Mutations in an antibody Fv designed against MazF

The target is the mRNA interferase MazF from Halobacteria.

Target sequence: MSSVSRGDVVWVTFPDPDDIPDEEFENPHPAVVVQNDTRNQRYDTTIVAPLTTSQDSPEEFADVAVPSTSEGVEEDSIAKLGMLSTVSVPGRIMDQSENSDVWKMGELSASKMNEIEARLEVLLGIA

Starting Fv, numbered sequentially along each chain: VH: EVQLVQSGAEVKKPGASVKVSCKASGYIFRLYPIYWVRQAPGQGLEWIGEIFPYNSETNFNEKFKSRATLTVDTSTSTAYLELSSLRSEDTAVYYCARDVWLDYWGQGTLVTVSS VL: DIQMTQSPSSLSASVGDRVTITCKASQNISTSLAWFQQKPGKAPKGLIYSRSTLFSGVPSRFSGSGSGTDFTLTISSLQPEDFATYYCQQSHSSHWTFGQGTKVEIK

This is the structural model for those sequences.
């Protein structure tokens, strides 16, 4: 069974439209994997944050800028850390059209993932 | 409310070093990268490098990599640029700015390199 | 490196005029283009990022368009505070580069 890694940018079929940023109702929708790899390797679920190109009202600290050039996405995006979701990898992240592989678009750099991790610490009340 | 306040103007001789400070306030310092940009008199803007205060990770314009050092002091919310082996063409206003989109800028620090 | 070339290098305009500034990239930069305003003796101020998104507090008379290699900043009705130098900047590559600037002066 295919697995995901922390920092992967993937297409996700969200079960609930409310888990997709309001201005980009599109399913499947791009997202970044934020769950650690020990758990990604052991279980069929992962934790993702959706990516949006809509920037009308960014939430300062819960929104992380993801430039298209260095980060494996087609357009400048925002990782929406206020909208974390736990999803089934085989049920939600696999390409639904023709193959059984993880529907991966690219991956974020280590430095971008460090920014996301710093924001998650504050968002989750750890620091 | 977000502010980046830089140290004052410097006059240096060729071959010396300069250290410019950038004190941040109004936000959680460790969460946002700090970028350094300079502008020579009558010229455009030139990117020097960046530092992420959370872990001190840096990235540099190759032109400056051998001479520039970026550091932070998270206890004082201050970023530093040190540029060594100064030449007259290093005369410029040096700016710090916040985040990949450069949403807030310091007021600039004039560094003059002359004999 | 990606070269950013602005046109014109300067222009004269009156209050109320529609002003258009162009920026051309030497290679495709998708939508990773920002615009900055700088007044004499001041730091640059962000106007637009990601080609068309206004920074917070920037008046709606400013707009950005384009993609790929050809980008435009438009000021729909020039105001006295808009006389400044404008710079484009690409963030597509890890080596950021700026345009040479366009000075907008009072006619």
């Amino acid at each position: 069974m295919s697995s995901v890694s922390r920092g992967d940018v993937v297409w996700v079929t969200f079960p609930d439209p409310d888990d997709i940023p309001d201005e980009e109702f599109e399913n499947p929708h791009p997202a970044v994997v934020v769950q650690n790899d020990t758990r990604n390797q052991r279980y069929d679920t992962t934790i993702v944050a959706p990516l949006t190109t809509s920037q009308d009202s960014p939430e300062e600290f819960a929104d992380v800028a993801v430039p298209s050039t260095s980060e494996g996405v087609e357009e400048d995006s925002i990782a929406k850390l206020g909208m974390l979701s736990t999803v089934s990898v085989p049920g939600r992240i696999m390409d639904q059209s023709e193959n059984s592989d993880v529907w991966k678009m690219g991956e974020l750099s280590a430095s971008k993932m460090n920014e996301i991790e710093a924001r998650l610490e504050v968002l989750l009340g750890i620091a | 409310e977000v502010q980046l306040v830089q140290s004052g103007a410097e006059v240096k001789k060729p071959g010396a070093s300069v250290k410019v400070s950038c004190k941040a306030s109004g936000y959680i310092f460790r969460l946002y990268p700090i970028y350094w940009v300079r502008q020579a008199p009558g010229q455009g803007l030139e990117w020097i490098g960046e530092i992420f205060p959370y872990n001190s990770e840096t990235n540099f314009n190759e032109k400056f990599k051998s001479r520039a050092t970026l550091t932070v002091d998270t206890s004082t919310s201050t970023a530093y640029l040190e540029l060594s082996s100064l030449r007259s063409e290093d005369t410029a206003v040096y700016y710090c700015a916040r985040d990949v989109w450069l949403d807030y800028w310091g007021q600039g620090t004039l560094v003059t390199v002359s004999s | 490196d990606i070269q950013m070339t602005q046109s014109p290098s300067s222009l004269s305009a009156s209050v109320g005029d529609r002003v258009t500034i162009t920026c051309k990239a030497s290679q495709n930069i998708s939508t990773s283009l920002a615009w900055f305003q700088q007044k004499p003796g001041k730091a640059p101020k962000g106007l637009i990022y990601s080609r068309s998104t206004l920074f917070s507090g920037v008046p709606s008379r400013f707009s950005g368009s384009g993609s790929g290699t050809d980008f435009t900043l438009t000021i729909s009705s020039l105001q006295p505070e808009d006389f400044a130098t404008y710079y484009c900047q690409q963030s597509h590559s890890s080596h950021w580069t700026f345009g040479q600037g366009t000075k907008v002066e009072i006619k």

All structures and binding changes described here are computational predictions, not laboratory measurements.

1. With heavy-chain Y54W, the binder likely ranks far below the parent, here the starting design. Tyr54, in CDR-H2, lies against Ala118 and Glu121 on a target helix and hydrogen-bonds to Glu121. Tryptophan lacks that hydroxyl and needs more room, and either difference could matter in this setting. The candidate cannot be placed reliably on the target, so its new contacts are unknown, and the parent is kept.

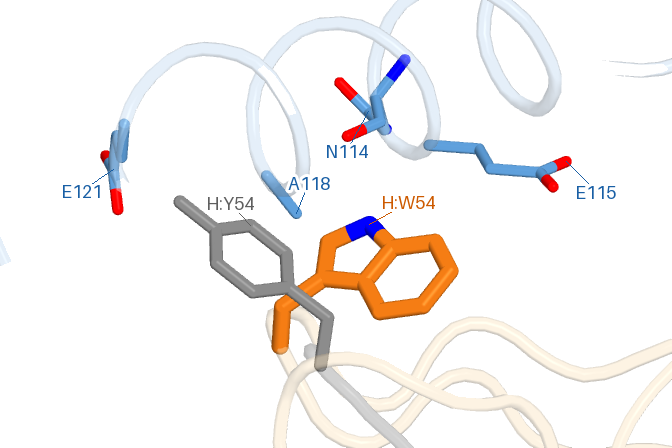
Heavy-chain Y54W near target Asn114, Glu115, Ala118 and Glu121, with the old side chain in gray, the new one in orange and target residues in blue. Each close-up shows one of several predicted models, with close polar atoms joined by dashes; the discussion ignores those that don't recur across predictions.

2. As a result of heavy-chain I28F and Y54W together, predicted affinity falls steeply. In the parent, Ile28 of CDR-H1 only grazes target Val122, while Tyr54 holds its hydrogen bond to Glu121. A larger hydrophobic group at position 28 does not rescue the tryptophan, and the binding mode is again uncertain. Since Y54W alone is also a large predicted loss, little can be said about Phe28 itself. Neither mutation is retained.

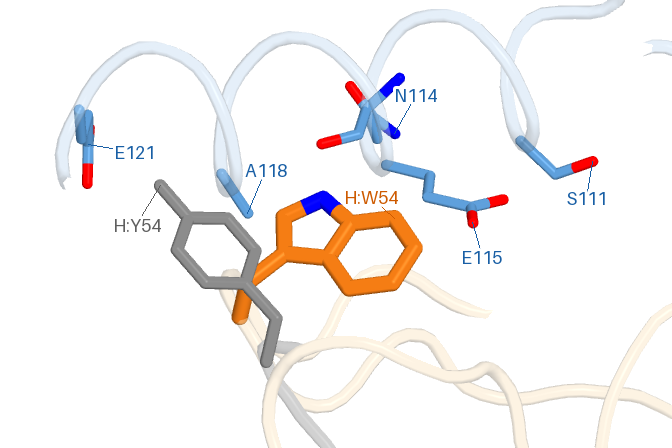
Heavy-chain Y54W beside target Ser111, Asn114, Glu115, Ala118 and Glu121.

3. From what the model says, heavy-chain F52N likely diminishes binding severely. The ring of Phe52, in CDR-H2, rests against Asn114 and Glu115 of the target helix. Asparagine is smaller and polar, and probably cannot replace that broad contact: even polar target residues present carbon surfaces for a ring to cover. No dependable complex emerges, and Phe52 stays.

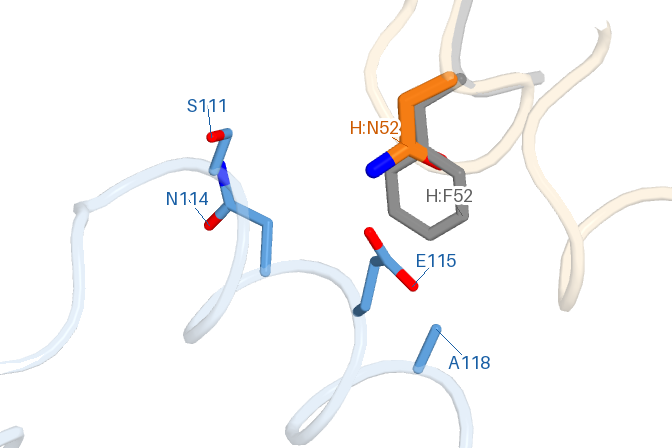
Heavy-chain F52N, overlaid on the parent's pose, with target Ser111, Asn114, Glu115 and Ala118.

4. Light-chain Y49F is likely an improvement. This framework residue, just before CDR-L2, touches Gln55 in a target loop as tyrosine, and touches Ser57 instead as phenylalanine. The tyrosine hydroxyl makes no hydrogen bond to the target, so removing it may let the ring settle along the loop without burying an unpaired polar group. This candidate becomes the parent.

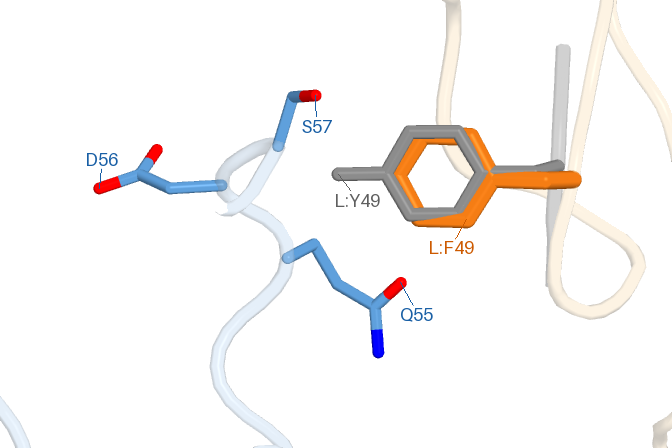
Light-chain Y49F next to target Gln55, Asp56 and Ser57.

5. With heavy-chain Y32E and D99E, the binder likely ranks well below the parent. Tyr32 of CDR-H1 leans on target Arg119, and Asp99 of CDR-H3 sits close to the like-charged target Glu115. Glu32 could in principle pair with the arginine, but it gives up an aromatic surface and adds negative charge against an acidic target. Glu99 may bring its own charge nearer to Glu115. The candidate has no trustworthy placement and the two effects cannot be separated, so both mutations are dropped.

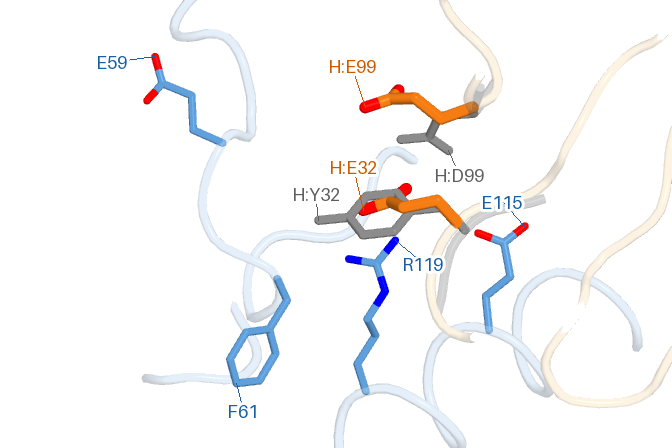
Heavy-chain Y32E and D99E, overlaid on the parent's pose, with target Glu59, Phe61, Glu115 and Arg119.

6. As a result of heavy-chain Y54W, now on the parent carrying light-chain Phe49, predicted affinity drops sharply. Here Tyr54 hydrogen-bonds to both Glu117 and Glu121 of the target and lies against these residues and Ala118. Tryptophan is unlikely to reproduce both bonds, and the model finds no convincing arrangement for the complex. The light-chain change is evidently not enough to accommodate it, and the parent stands.

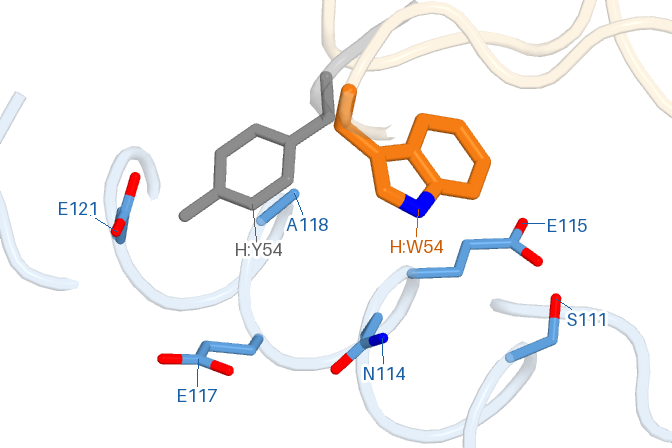
Heavy-chain Y54W among target Ser111, Asn114, Glu115, Glu117, Ala118 and Glu121.

7. From what the model says, light-chain F49P with T53S likely weakens binding greatly. In the parent, Phe49 contacts target Ser57, and Thr53 of CDR-L2 hydrogen-bonds to target Gln55. Serine keeps a hydroxyl, whereas proline removes the ring and constrains the backbone at the base of CDR-L2. Proline is the more plausible cause, but neither mutation is tested alone and the candidate's position on the target is unresolved. Both are discarded.

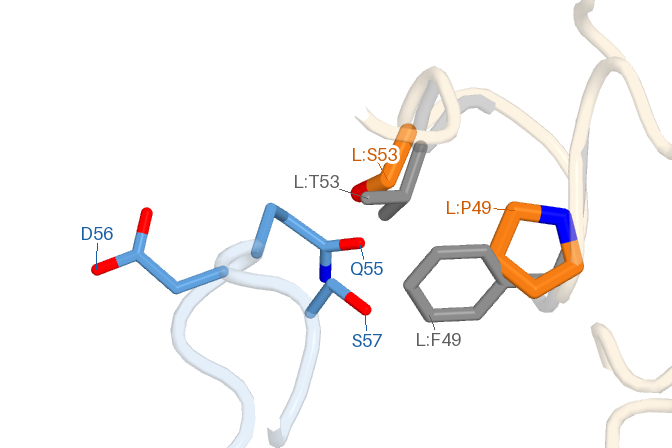
Light-chain F49P and T53S, overlaid on the parent's pose, with target Gln55, Asp56 and Ser57.

8. Heavy-chain P33Y combined with Y54W is likely an improvement. Tyr33, in CDR-H1, contacts target Glu115 as proline does. Trp54 gives up the tyrosine's hydrogen bonds and its contact with Glu117, and instead covers Ala118, Glu121 and Val122, a more hydrophobic stretch of the helix. Heavy-chain Ile28 and Tyr32 gain contacts with target Phe61, while heavy-chain Phe52 loses Asn114. Candidate 6 puts Y54W alone on this same parent, so the predicted benefit depends on Tyr33, which may reseat the heavy-chain loops so that the larger ring fits. Whether P33Y would help by itself is untested. Both mutations pass into the new parent.

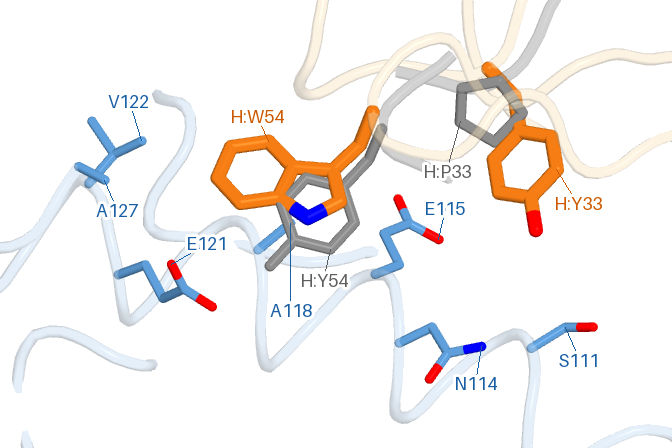
Heavy-chain P33Y and Y54W with target Ser111, Asn114, Glu115, Ala118, Glu121, Val122 and Ala127.

9. With heavy-chain I28V and light-chain T53Y, the binder likely ranks far beneath the parent. Heavy-chain Ile28 now touches target Phe61, and the shorter valine may not reach it. Light-chain Thr53 hydrogen-bonds to the backbone of target Ser54 and sits against Gln55, where a tyrosine could crowd the loop and would carry its hydroxyl much farther out. With no credible bound structure, the loss cannot be assigned to either mutation, and neither is kept.

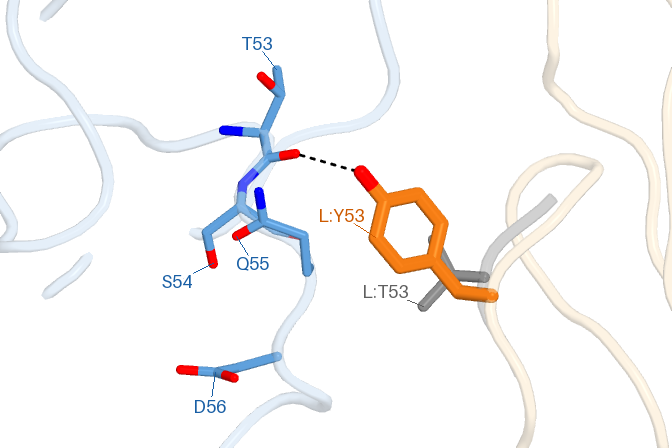
Light-chain T53Y beside target Thr53, Ser54, Gln55 and Asp56.

10. As a result of heavy-chain W54V and light-chain S32N, predicted affinity decreases greatly. Valine is probably too small to span target Ala118, Glu121 and Val122 as Trp54 does. Ser32, in CDR-L1, hydrogen-bonds to the backbone and side chain of target Ser68 and to Asp76, a close fit that the longer asparagine may disrupt. The model cannot settle on a complex, and either mutation or both could be responsible. The parent is unchanged.

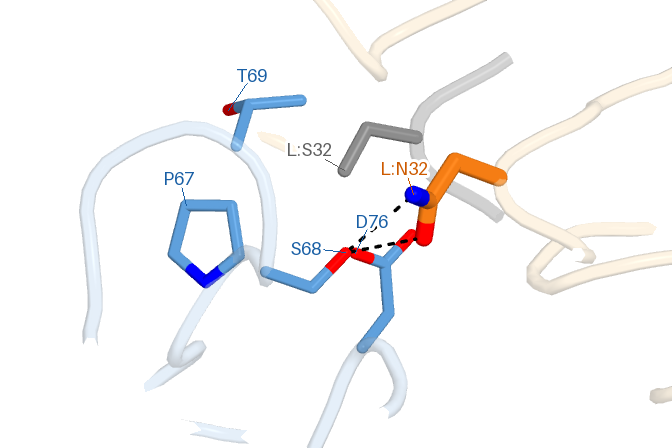
Light-chain S32N near target Pro67, Ser68, Thr69 and Asp76.

11. From what the model says, heavy-chain L31Y likely reduces binding by a large margin. Leu31 of CDR-H1 nestles among target Phe61, Ala118, Arg119 and Val122, and its backbone hydrogen-bonds to Arg119. This largely hydrophobic site between a loop and the helix appears to suit a branched aliphatic side chain, and a long, rigid ring with a polar tip probably does not fit. The candidate's binding mode is undetermined, and Leu31 is retained.

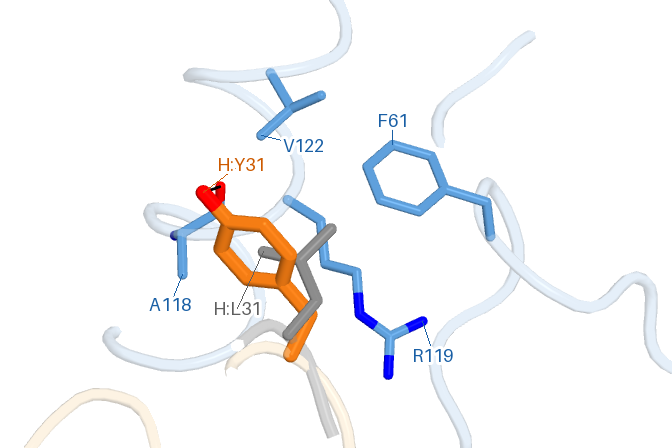
Heavy-chain L31Y with target Phe61, Ala118, Arg119 and Val122.

12. Light-chain W96L is likely a gain. Neither tryptophan nor leucine at this CDR-L3 position touches the target consistently, so the effect appears indirect. Elsewhere, heavy-chain Glu57 gains a contact with target Ser111, heavy-chain Trp101 a hydrogen bond to target Asp76, and light-chain Ile29 a backbone hydrogen bond to target Ser68. This part of CDR-L3 usually lies where the two antibody chains meet, and a smaller residue may allow neighboring loops to adjust. The candidate replaces the parent.

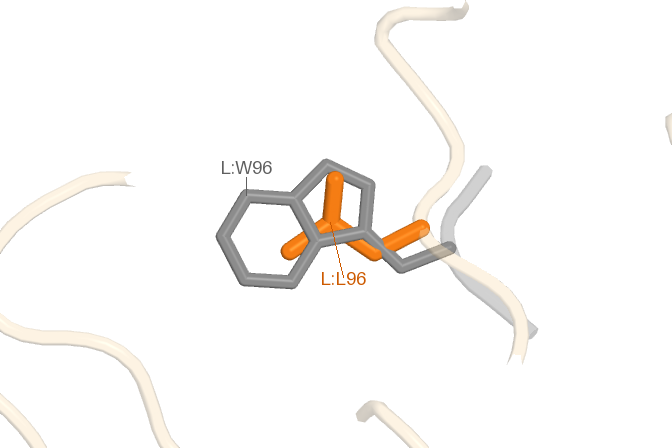
Light-chain W96L, with no target residue near enough to be shown.

13. With light-chain S32G and S56G, the binder likely ranks alongside the parent. Gly32 loses the serine's hydrogen bonds to target Ser68 and Asp76 and only brushes those residues. Position 56, in CDR-L2, goes from marginal contact with target Ser57 and Glu59 to marginal contact with Ser57 alone. Light-chain Ile29 also loses its bond to Ser68, and light-chain Ser91 its contact with target Pro67. The contacts do not explain why these losses cost so little, although exposed polar groups can bond to water instead. The parent is kept.

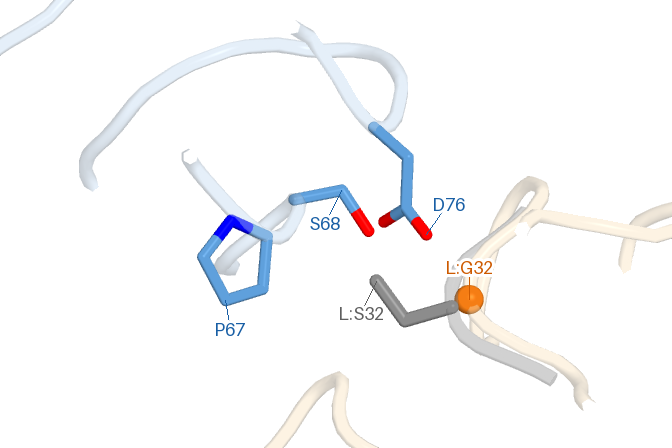
Light-chain S32G near target Pro67, Ser68 and Asp76.

14. Following light-chain S52H, predicted affinity holds about level. Neither serine nor histidine at this CDR-L2 position makes a persistent contact with the target, so the larger side chain presumably points into solvent. The mutation is not carried forward.

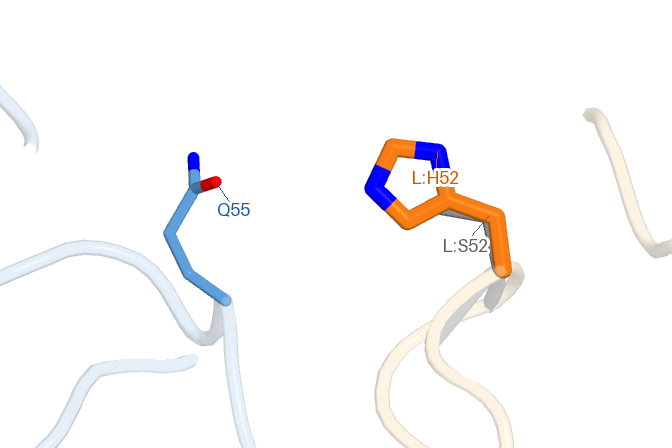
Light-chain S52H with target Gln55.

15. From what the model says, heavy-chain W54P likely diminishes binding. The tryptophan's contacts with target Ala118, Glu121 and Val122 shrink to a glancing touch between proline and Ala118. Heavy-chain Phe52 regains target Asn114, but heavy-chain Trp101 loses its hydrogen bond to target Asp76. Leaving the helix surface uncovered is the most direct explanation, although proline may also alter the shape of CDR-H2. Trp54 stays.

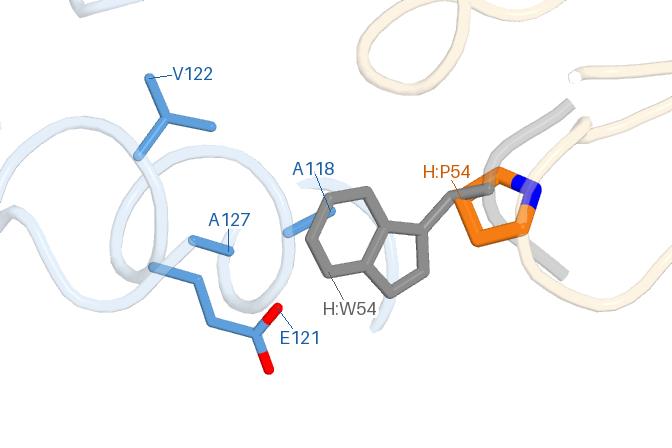
Heavy-chain W54P with target Ala118, Glu121, Val122 and Ala127.

16. Light-chain F55L is likely a setback. Both side chains at this CDR-L2 position only skim target Ser57, and the losses appear in the heavy chain. There, Tyr32 loses a hydrogen bond to the backbone of target Phe61, and Trp101 loses both its bond to target Asp76 and its contact with Ile78. The phenylalanine may therefore brace the heavy-chain loops from behind. The mutation is rejected.

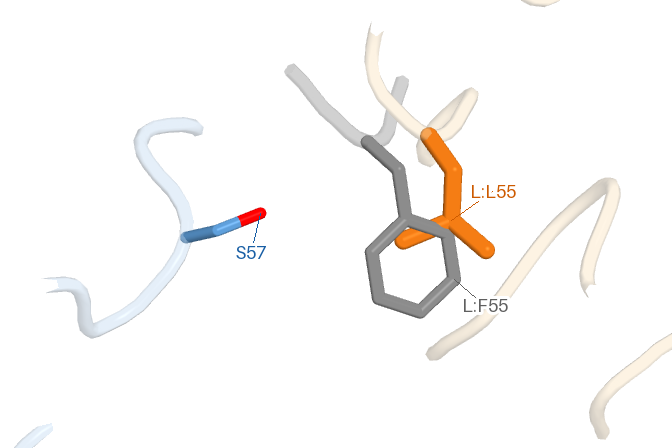
Light-chain F55L beside target Ser57.

The best design overall is candidate 12, which carries heavy-chain P33Y and Y54W and light-chain Y49F and W96L. It is predicted to bind far better than the starting design, and its interface is modelled with confidence.

Final Fv: VH: EVQLVQSGAEVKKPGASVKVSCKASGYIFRLYYIYWVRQAPGQGLEWIGEIFPWNSETNFNEKFKSRATLTVDTSTSTAYLELSSLRSEDTAVYYCARDVWLDYWGQGTLVTVSS VL: DIQMTQSPSSLSASVGDRVTITCKASQNISTSLAWFQQKPGKAPKGLIFSRSTLFSGVPSRFSGSGSGTDFTLTISSLQPEDFATYYCQQSHSSHLTFGQGTKVEIK

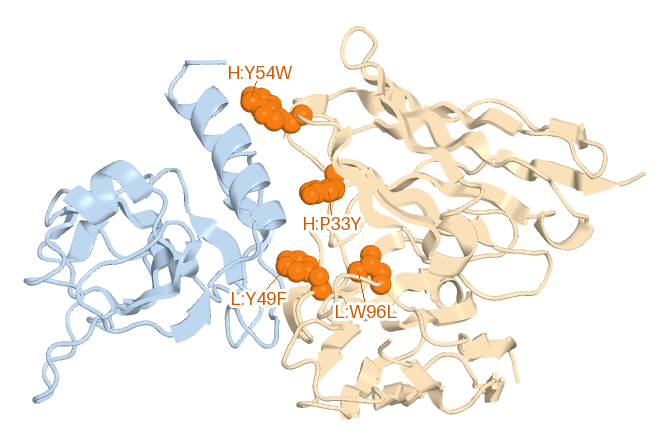
The final complex, with the target in pale blue, the binder in pale orange and side chains that differ from the starting design as orange spheres.

Against MazF, the predictions favor hydrophobic and aromatic heavy-chain residues along the helix from Ser111 to Val122. Leucine suits heavy-chain position 31, between that helix and target Phe61, with Ile28 and Tyr32 also meeting Phe61. Heavy-chain Phe52 and Tyr33 cover target Glu115. Tryptophan at heavy-chain position 54 covers target Ala118, Glu121 and Val122, but is favored only together with Tyr33; with Pro33, the hydrogen-bonding tyrosine is preferred. Heavy-chain Val100 and Trp101 extend the modelled interface to target Pro67 and to Pro58, Ala65, Asp76 and Ile78, respectively, although neither is varied here.

In the light chain, the predictions favor phenylalanine at position 49, against target Ser57 and Pro58. Small polar residues in CDR-L1 and CDR-L2, along with His92, supply hydrogen bonds around target Ser68 and Asp76, though those from Ser32 appear dispensable. Light-chain Leu96 and Phe55 are preferred despite little or no direct contact, so residues behind the interface deserve attention too.

The predictions argue against tyrosine at heavy-chain position 31, asparagine at 52 and proline at 54, and against leucine at light-chain position 55. Added negative charge near target Glu115, and proline at light-chain position 49 or bulk at light-chain positions 32 and 53, also look unfavorable, but that evidence comes only from paired mutations.